Engineer: A phenylalanine sits between two leucines on the first strand of our target, a bacterial type 1 glutamine amidotransferase-like domain-containing protein.

The target sequence is: MKTLFLCSYFAEVQPLFETFADQHELKKKILFIPTAGNVEEYRDYIDEGRDILADLQFEVDLLDIATAAEAVVREKIAQTPYLYISGGNTFYLLQELKRKNLLPLIRKRINQGMVYIGESAGARFFRERTDAMCVLSIKFLLRFLDDCKRKYH

The starting 92-residue minibinder is: MKLTSLYVEAPGGKLSEEAKRRVREFVKELLEIYEILKDDDDDEIFIYLADRIKLKNGTILLLAVVEENNTVTATAKKGDKIVGELTLIVEN

Here is the predicted structure of the unmutated complex.
Amino acid sequence: MKTLFLCSYFAEVQPLFETFADQHELKKKILFIPTAGNVEEYRDYIDEGRDILADLQFEVDLLDIATAAEAVVREKIAQTPYLYISGGNTFYLLQELKRKNLLPLIRKRINQGMVYIGESAGARFFRERTDAMCVLSIKFLLRFLDDCKRKYH
Amino acid sequence: MKLTSLYVEAPGGKLSEEAKRRVREFVKELLEIYEILKDDDDDEIFIYLADRIKLKNGTILLLAVVEENNTVTATAKKGDKIVGELTLIVEN
């Protein structure tokens, strides 16, 4: 089972996250990666996300993947039951994830049942792949949405 | 993944063209994420995707996916009043 909670602004969807958290037996250590915010002037949303998790009784383990040693980063991702990646600069986040080759490891851990929580850049970096997948299928489904408007007058 | 939809108008109006564009973008994002995470196995994918967007006309657009019903819900509010709704069912 792959379990993800993705949003643009974590604090604004806190009630939905509380429902998600209750369903998934949360109150464990969470690995919190704020790295996307390193090059941002305004980072209040990162502190808000961290505070919400702490208020929900998570033990928040803060890890800046830009500055931490690769072996430490890999060990923490390999062992954490929950991974939170904050918003910020999507390209900078992707650069730092690629620099330590973390994308295959994160995907593997999600496949193994690690719960993934992504805010903004942390929800969007998946889409920065170069593969030309699903373009035709998405176009078909979006046209179907328009046709449904006509059918259910 | 297969998208099936029911269009539901709230009392007082339809979704605006801006709101519909944002719904299409949200659905596109969801499907792209499913394609990236999808593999050849029998793994279930459980995604909560949620967003709250202030539109140019001052309307608040609430977008959510909850795996429980495999539904995308779009709710447009002006103050506390619902002025538009759309519910889509996404099939695996």

Analyst: Every structure here, and every verdict on whether binding rises, falls or holds, is computed rather than measured. Each trial is compared with the parent, the best design so far.

Engineer: What is the expected binding outcome of S5A in the binder?

Analyst: Probably diminished binding. The replacement removes a hydroxyl from the binder's first strand. Neither version has a reliable placement on the target, so contacts cannot explain the loss.

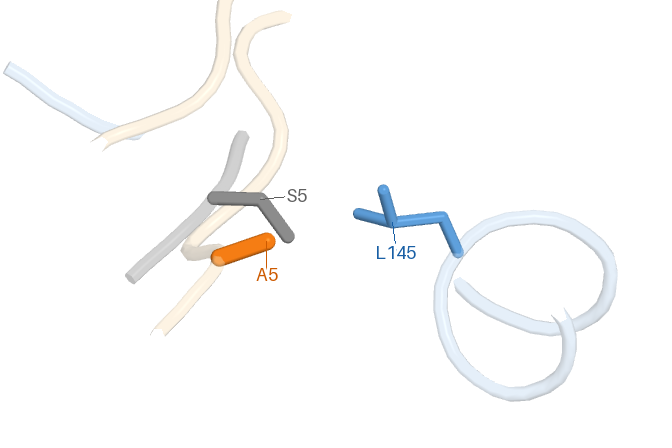
S5A is shown with the old binder laid onto the new pose, the old side chain gray, the new orange and target L145 blue. The close-ups each come from a single predicted structure, whose polar contacts are dashed; some don't hold up in repeat predictions, and the text doesn't count them.

Engineer: Will the target be bound less tightly after E32S?

Analyst: No, about equally tightly, by prediction. The binder's first helix loses a negative charge, and its docking remains uncertain. E32 stays.

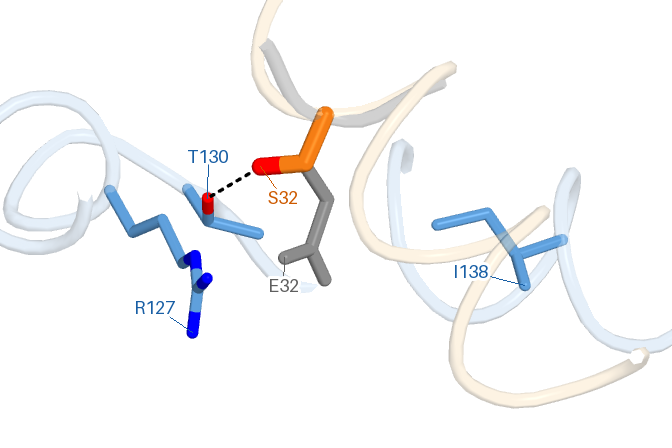
E32S is shown with target R127, T130 and I138.

Engineer: Would I36V/I47T be a step backward?

Analyst: Yes, predicted binding worsens. Both replacements trim hydrophobic side chains, in the binder's first helix and second strand respectively. With no dependable pose, neither can be singled out.

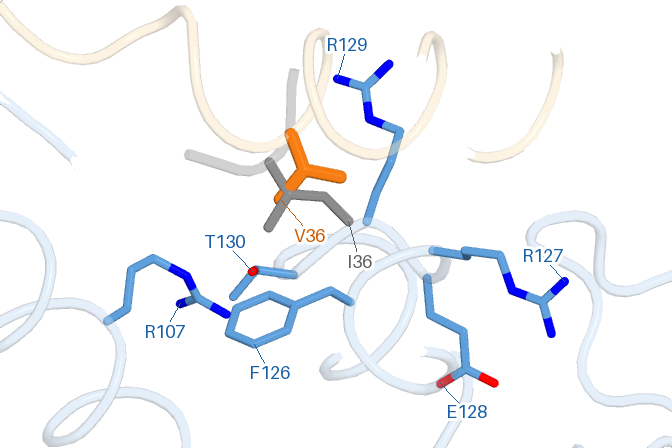
I36V is shown with target R107, F126 and R127.

Engineer: Is binding stronger or weaker with K20M/F46W/Y48R?

Analyst: Weaker, as modelled. The binder's first helix loses a charge, while its second strand gains a larger ring and trades another for arginine. No trustworthy interface emerges to explain the result, and the starting design remains the parent.

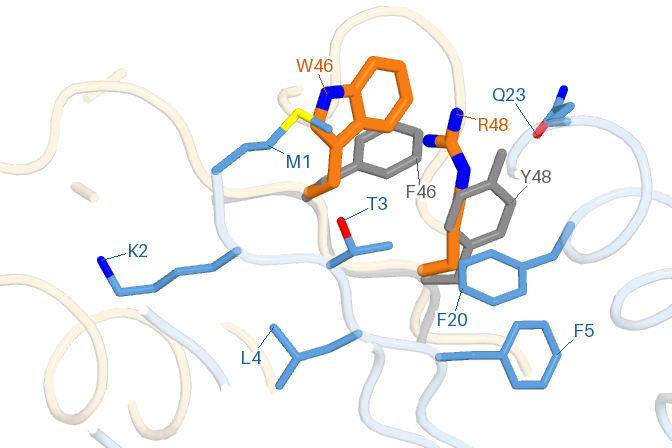
F46W/Y48R is shown with target M1 through F5, F20 and Q23.

Engineer: With L37V, would the binder hold the target more firmly?

Analyst: Yes, more firmly in the prediction, and a credible pose appears. V37, on the binder's first helix, rests against target K2 and L4 and makes a backbone hydrogen bond to K2. The shorter side chain plausibly lets the helix settle beside the target's strand. This becomes the parent.

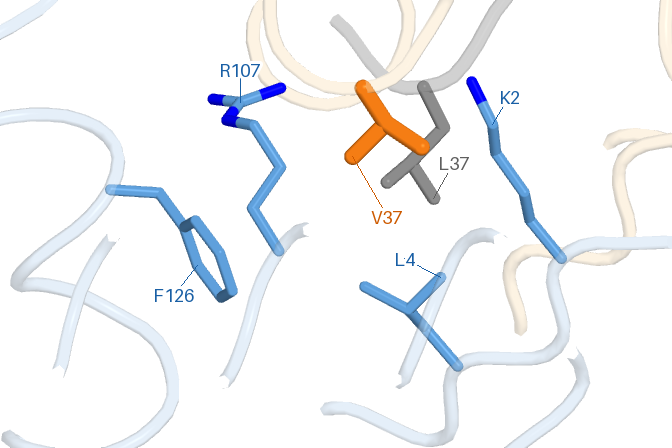
L37V is shown with target K2, L4, R107 and F126.

Engineer: What outcome is expected from V37L/F46Y?

Analyst: Probably greatly diminished binding. In the parent, binder F46 touches target M1 and pairs its backbone with target K2 and L4, the residues that binder V37 also meets. The variant no longer docks convincingly. Restoring leucine is the likely cause, given the previous trial, though tyrosine's added hydroxyl may contribute.

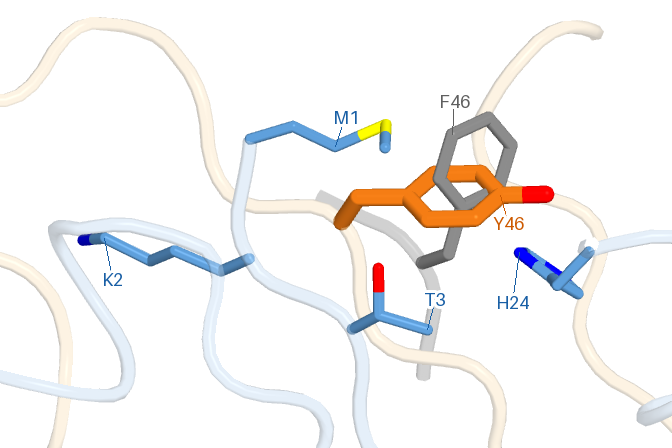
F46Y is shown on the earlier design's pose with target M1, K2, T3 and H24.

Engineer: Will the target be held less tightly after I33V/F46E/E68K?

Analyst: No, more tightly, as computed. Binder V33 keeps isoleucine's contact with target L6 and adds target F126 and R127. Binder E46 preserves the backbone pairing and M1 contact, and hydrogen-bonds to target H24, which suits a carboxylate better than a phenyl ring. Binder position 68 has no lasting target contact either way.

The pose also shifts: on the binder's third strand, L62 meets target P15 and L16, and A64 takes over from L63 against L16. No replacement earns the credit alone, and all three carry forward.

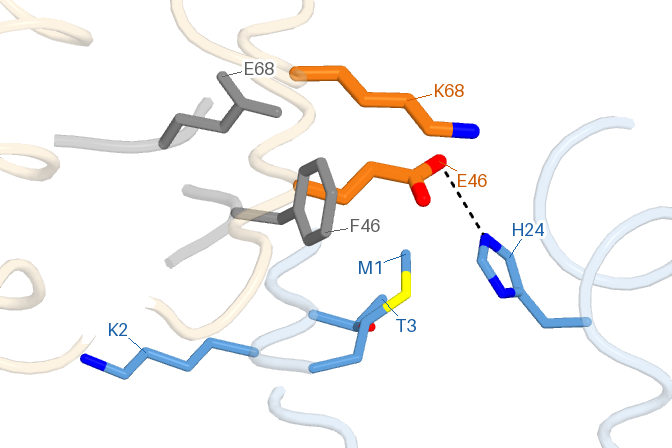
F46E/E68K is shown with target M1, K2, T3 and H24.

Engineer: Would V33R/A50I/R52K set the binder back?

Analyst: Yes, predicted binding worsens sharply, and the pose becomes unreliable. In the parent, binder V33 lies against target L6, F126 and R127, binder A50 nestles among target F5, V13 and L16, and binder R52 forms a salt bridge with target E12. Arginine might repel R127, isoleucine might crowd the hydrophobic cluster, and lysine might bridge less well, but these effects are not separated.

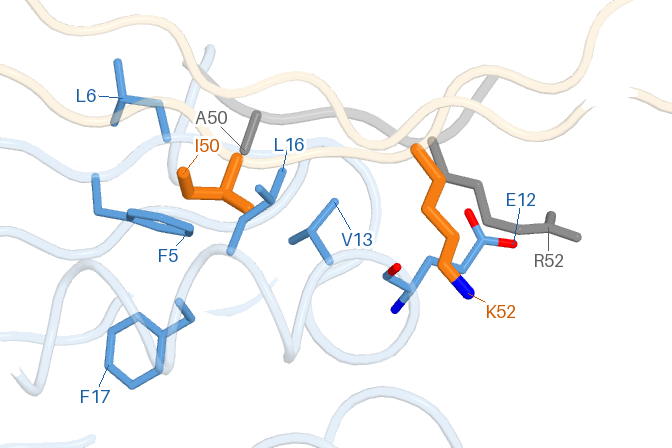
A50I/R52K is shown on the earlier design's pose with target F5, E12, V13 and L16.

Engineer: Which word fits binding with A50G, stronger or weaker?

Analyst: Weaker, by a large predicted margin. Binder A50 both pairs its backbone with target L6 and tucks a methyl against target F5, V13 and L16. With glycine, no convincing pose remains. Losing that methyl probably leaves a hydrophobic gap, and glycine's flexibility may loosen the strand. Alanine stays.

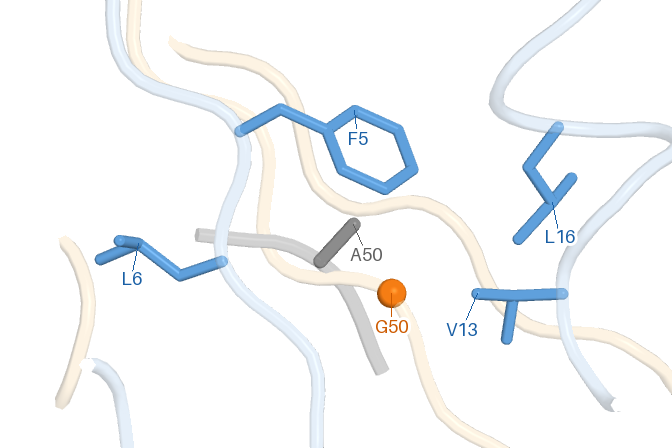
A50G is shown with target F5, L6, V13 and L16.

Engineer: Would I36L give a firmer hold?

Analyst: No, the modelled hold is about as firm as before. Either isomer lies against target F126 and R127, suggesting some tolerance of shape there. The pose moves and binder V37 stops packing against target K2. The parent keeps I36.

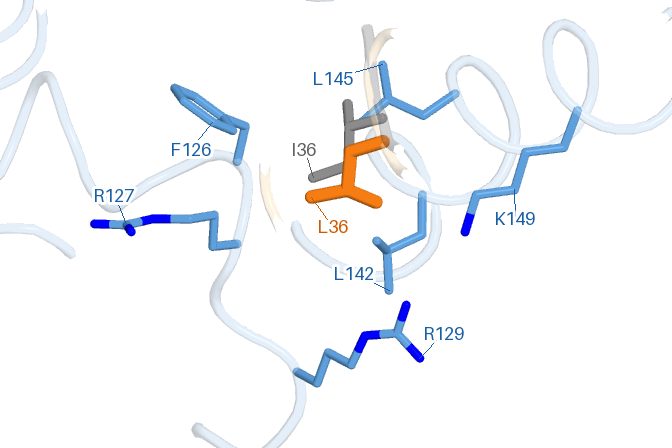
I36L is shown with target F126, R127 and R129, the old binder laid onto the new pose.

Engineer: What should we expect from D51E?

Analyst: Probably improved binding. D51, on the binder's second strand, sits near the like charge of target E12. In a shifted pose, E51 instead hydrogen-bonds to target S8. The charge is unchanged, so the extra methylene presumably lets the carboxylate escape repulsion and reach a partner. E51 joins the parent.

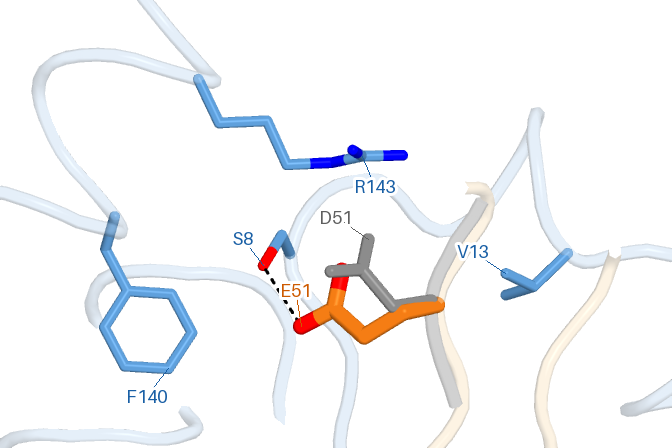
D51E is shown with target S8, V13, F140 and R143, the old binder laid onto the new pose.

Engineer: Will the target be bound less tightly after L63Y?

Analyst: Yes, far less tightly, by prediction. Binder L63 only grazes target L16, whereas tyrosine presses against it. The binder shifts, bringing its L3, K28 and L31 against target F144, I138 and L141 respectively. However, binder V33 leaves target F126, binder Y48 loses its hydrogen bond to target Q23, and binder R52 loses its salt bridge to target E12. The bulky ring seems to displace contacts worth more than those it adds. L63 stays.

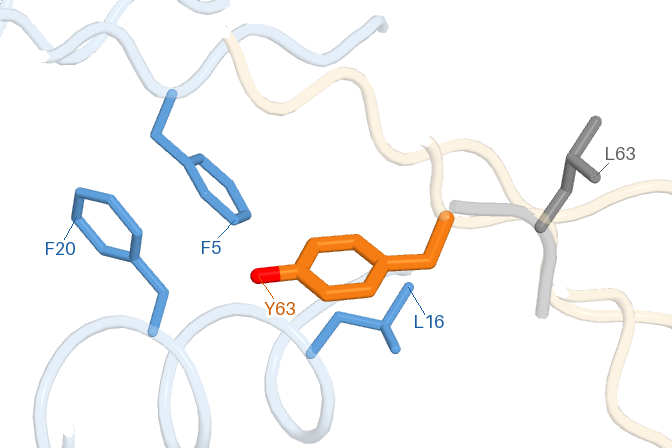
L63Y is shown with target F5, L16 and F20, the old binder laid onto the new pose.

Engineer: Would I36F/Y48Q/L62Y be a step backward?

Analyst: Yes, computed binding worsens greatly. Binder F36 keeps target F126 but trades packing against target R127 for R107. Binder Q48 retains its backbone pairing and contact with target F5, yet loses target F20 and Q23. Binder Y62 keeps target L16 but loses P15.

As the pose moves, binder V37 also loses its hydrogen bond to target K2, and binder A64 leaves target L16. Removing a ring from beside two target phenylalanines could be costly, but any of the three replacements may be responsible. None is kept.

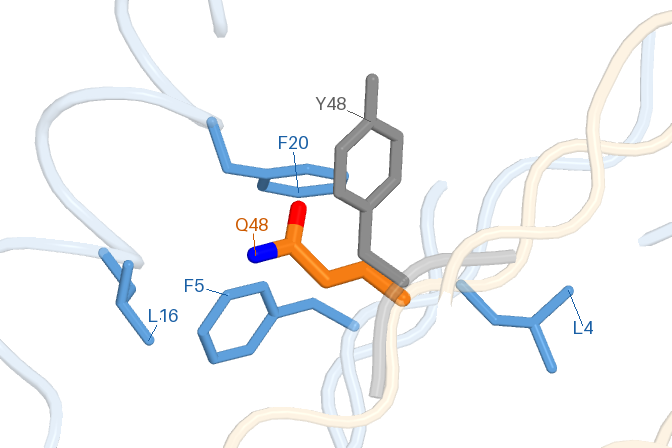
Y48Q is shown with target L4, F5, L16 and F20, the old binder laid onto the new pose.

Engineer: Is binding stronger or weaker with E44P/L88D?

Analyst: Stronger, as predicted. In a binder loop, P44 touches target M1 and shares a backbone hydrogen bond with target K2, just as glutamate does. Position 88, on the binder's fifth strand, has no persistent target contact before or after. Elsewhere, binder D39 gains a salt bridge to target R107, while binder V33 loses target F126. Proline may stiffen the loop helpfully, but its effect cannot be separated from that of L88D. Both carry forward.

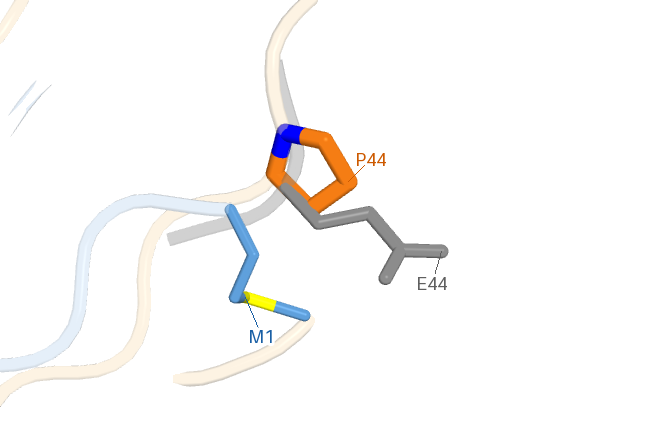
E44P is shown with target M1.

Engineer: With D43E, would the binder hold on more firmly?

Analyst: No, about as firmly as before in the model. Binder D43, in the same loop, only brushes target M1, K2 and N111. The longer glutamate hydrogen-bonds to the backbone of M1, but that may barely repay the cost of displacing water and fixing a flexible side chain. D43 stays.

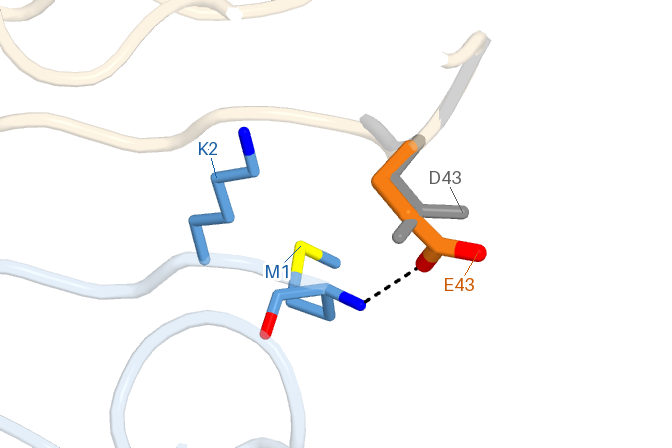
D43E is shown with target M1 and K2, the old binder laid onto the new pose.

Engineer: Which design is best overall?

Analyst: The one carrying I33V/L37V/E44P/F46E/D51E/E68K/L88D. Its predicted binding is far better than the starting design's, and its interface is modelled with confidence.

Its sequence is: MKLTSLYVEAPGGKLSEEAKRRVREFVKELLEVYEIVKDDDDDPIEIYLAERIKLKNGTILLLAVVEKNNTVTATAKKGDKIVGELTDIVEN

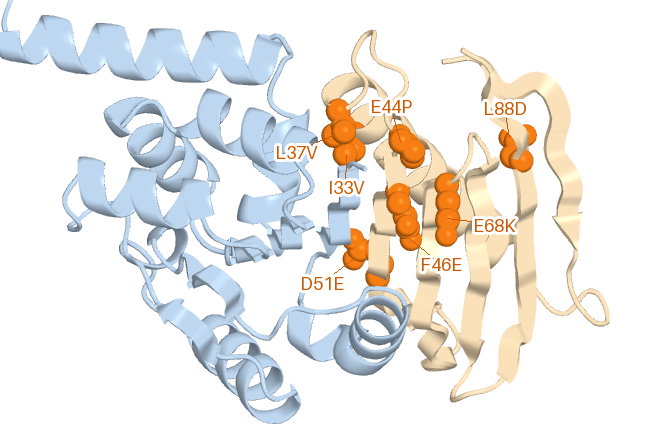
The final complex shows the target in pale blue and the binder in pale orange, with side chains that differ from the start as orange spheres.

Engineer: What does this target want from a binder?

Analyst: The predictions favor a binder that pairs its backbone with target K2, L4 and L6, here through binder positions 44, 46, 48 and 50. Along that stretch, they favor an aromatic Y48 against target F5 and F20, and a small A50 against target F5, V13 and L16.

Modest aliphatic side chains flank this strand. On the binder's helix, V33 meets target L6 and R127, isoleucine or leucine at 36 meets target F126, and V37 meets target K2 and L4. On the third strand, binder L62 and A64 cover target L16.

Around the edges, the favored design pairs binder E46 with target H24 and binder E51 with target S8. Salt bridges join binder E29 to target R127, binder D39 to target K2 and R107, and binder R52 to target E12.

The clearest things to avoid in the binder are leucine at 37, glycine at 50, the shorter aspartate at 51 and tyrosine at 63. Arginine at 33, isoleucine at 50, glutamine at 48 and rings at 36 or 62 are also suspect, although their poor predictions come only from combined replacements.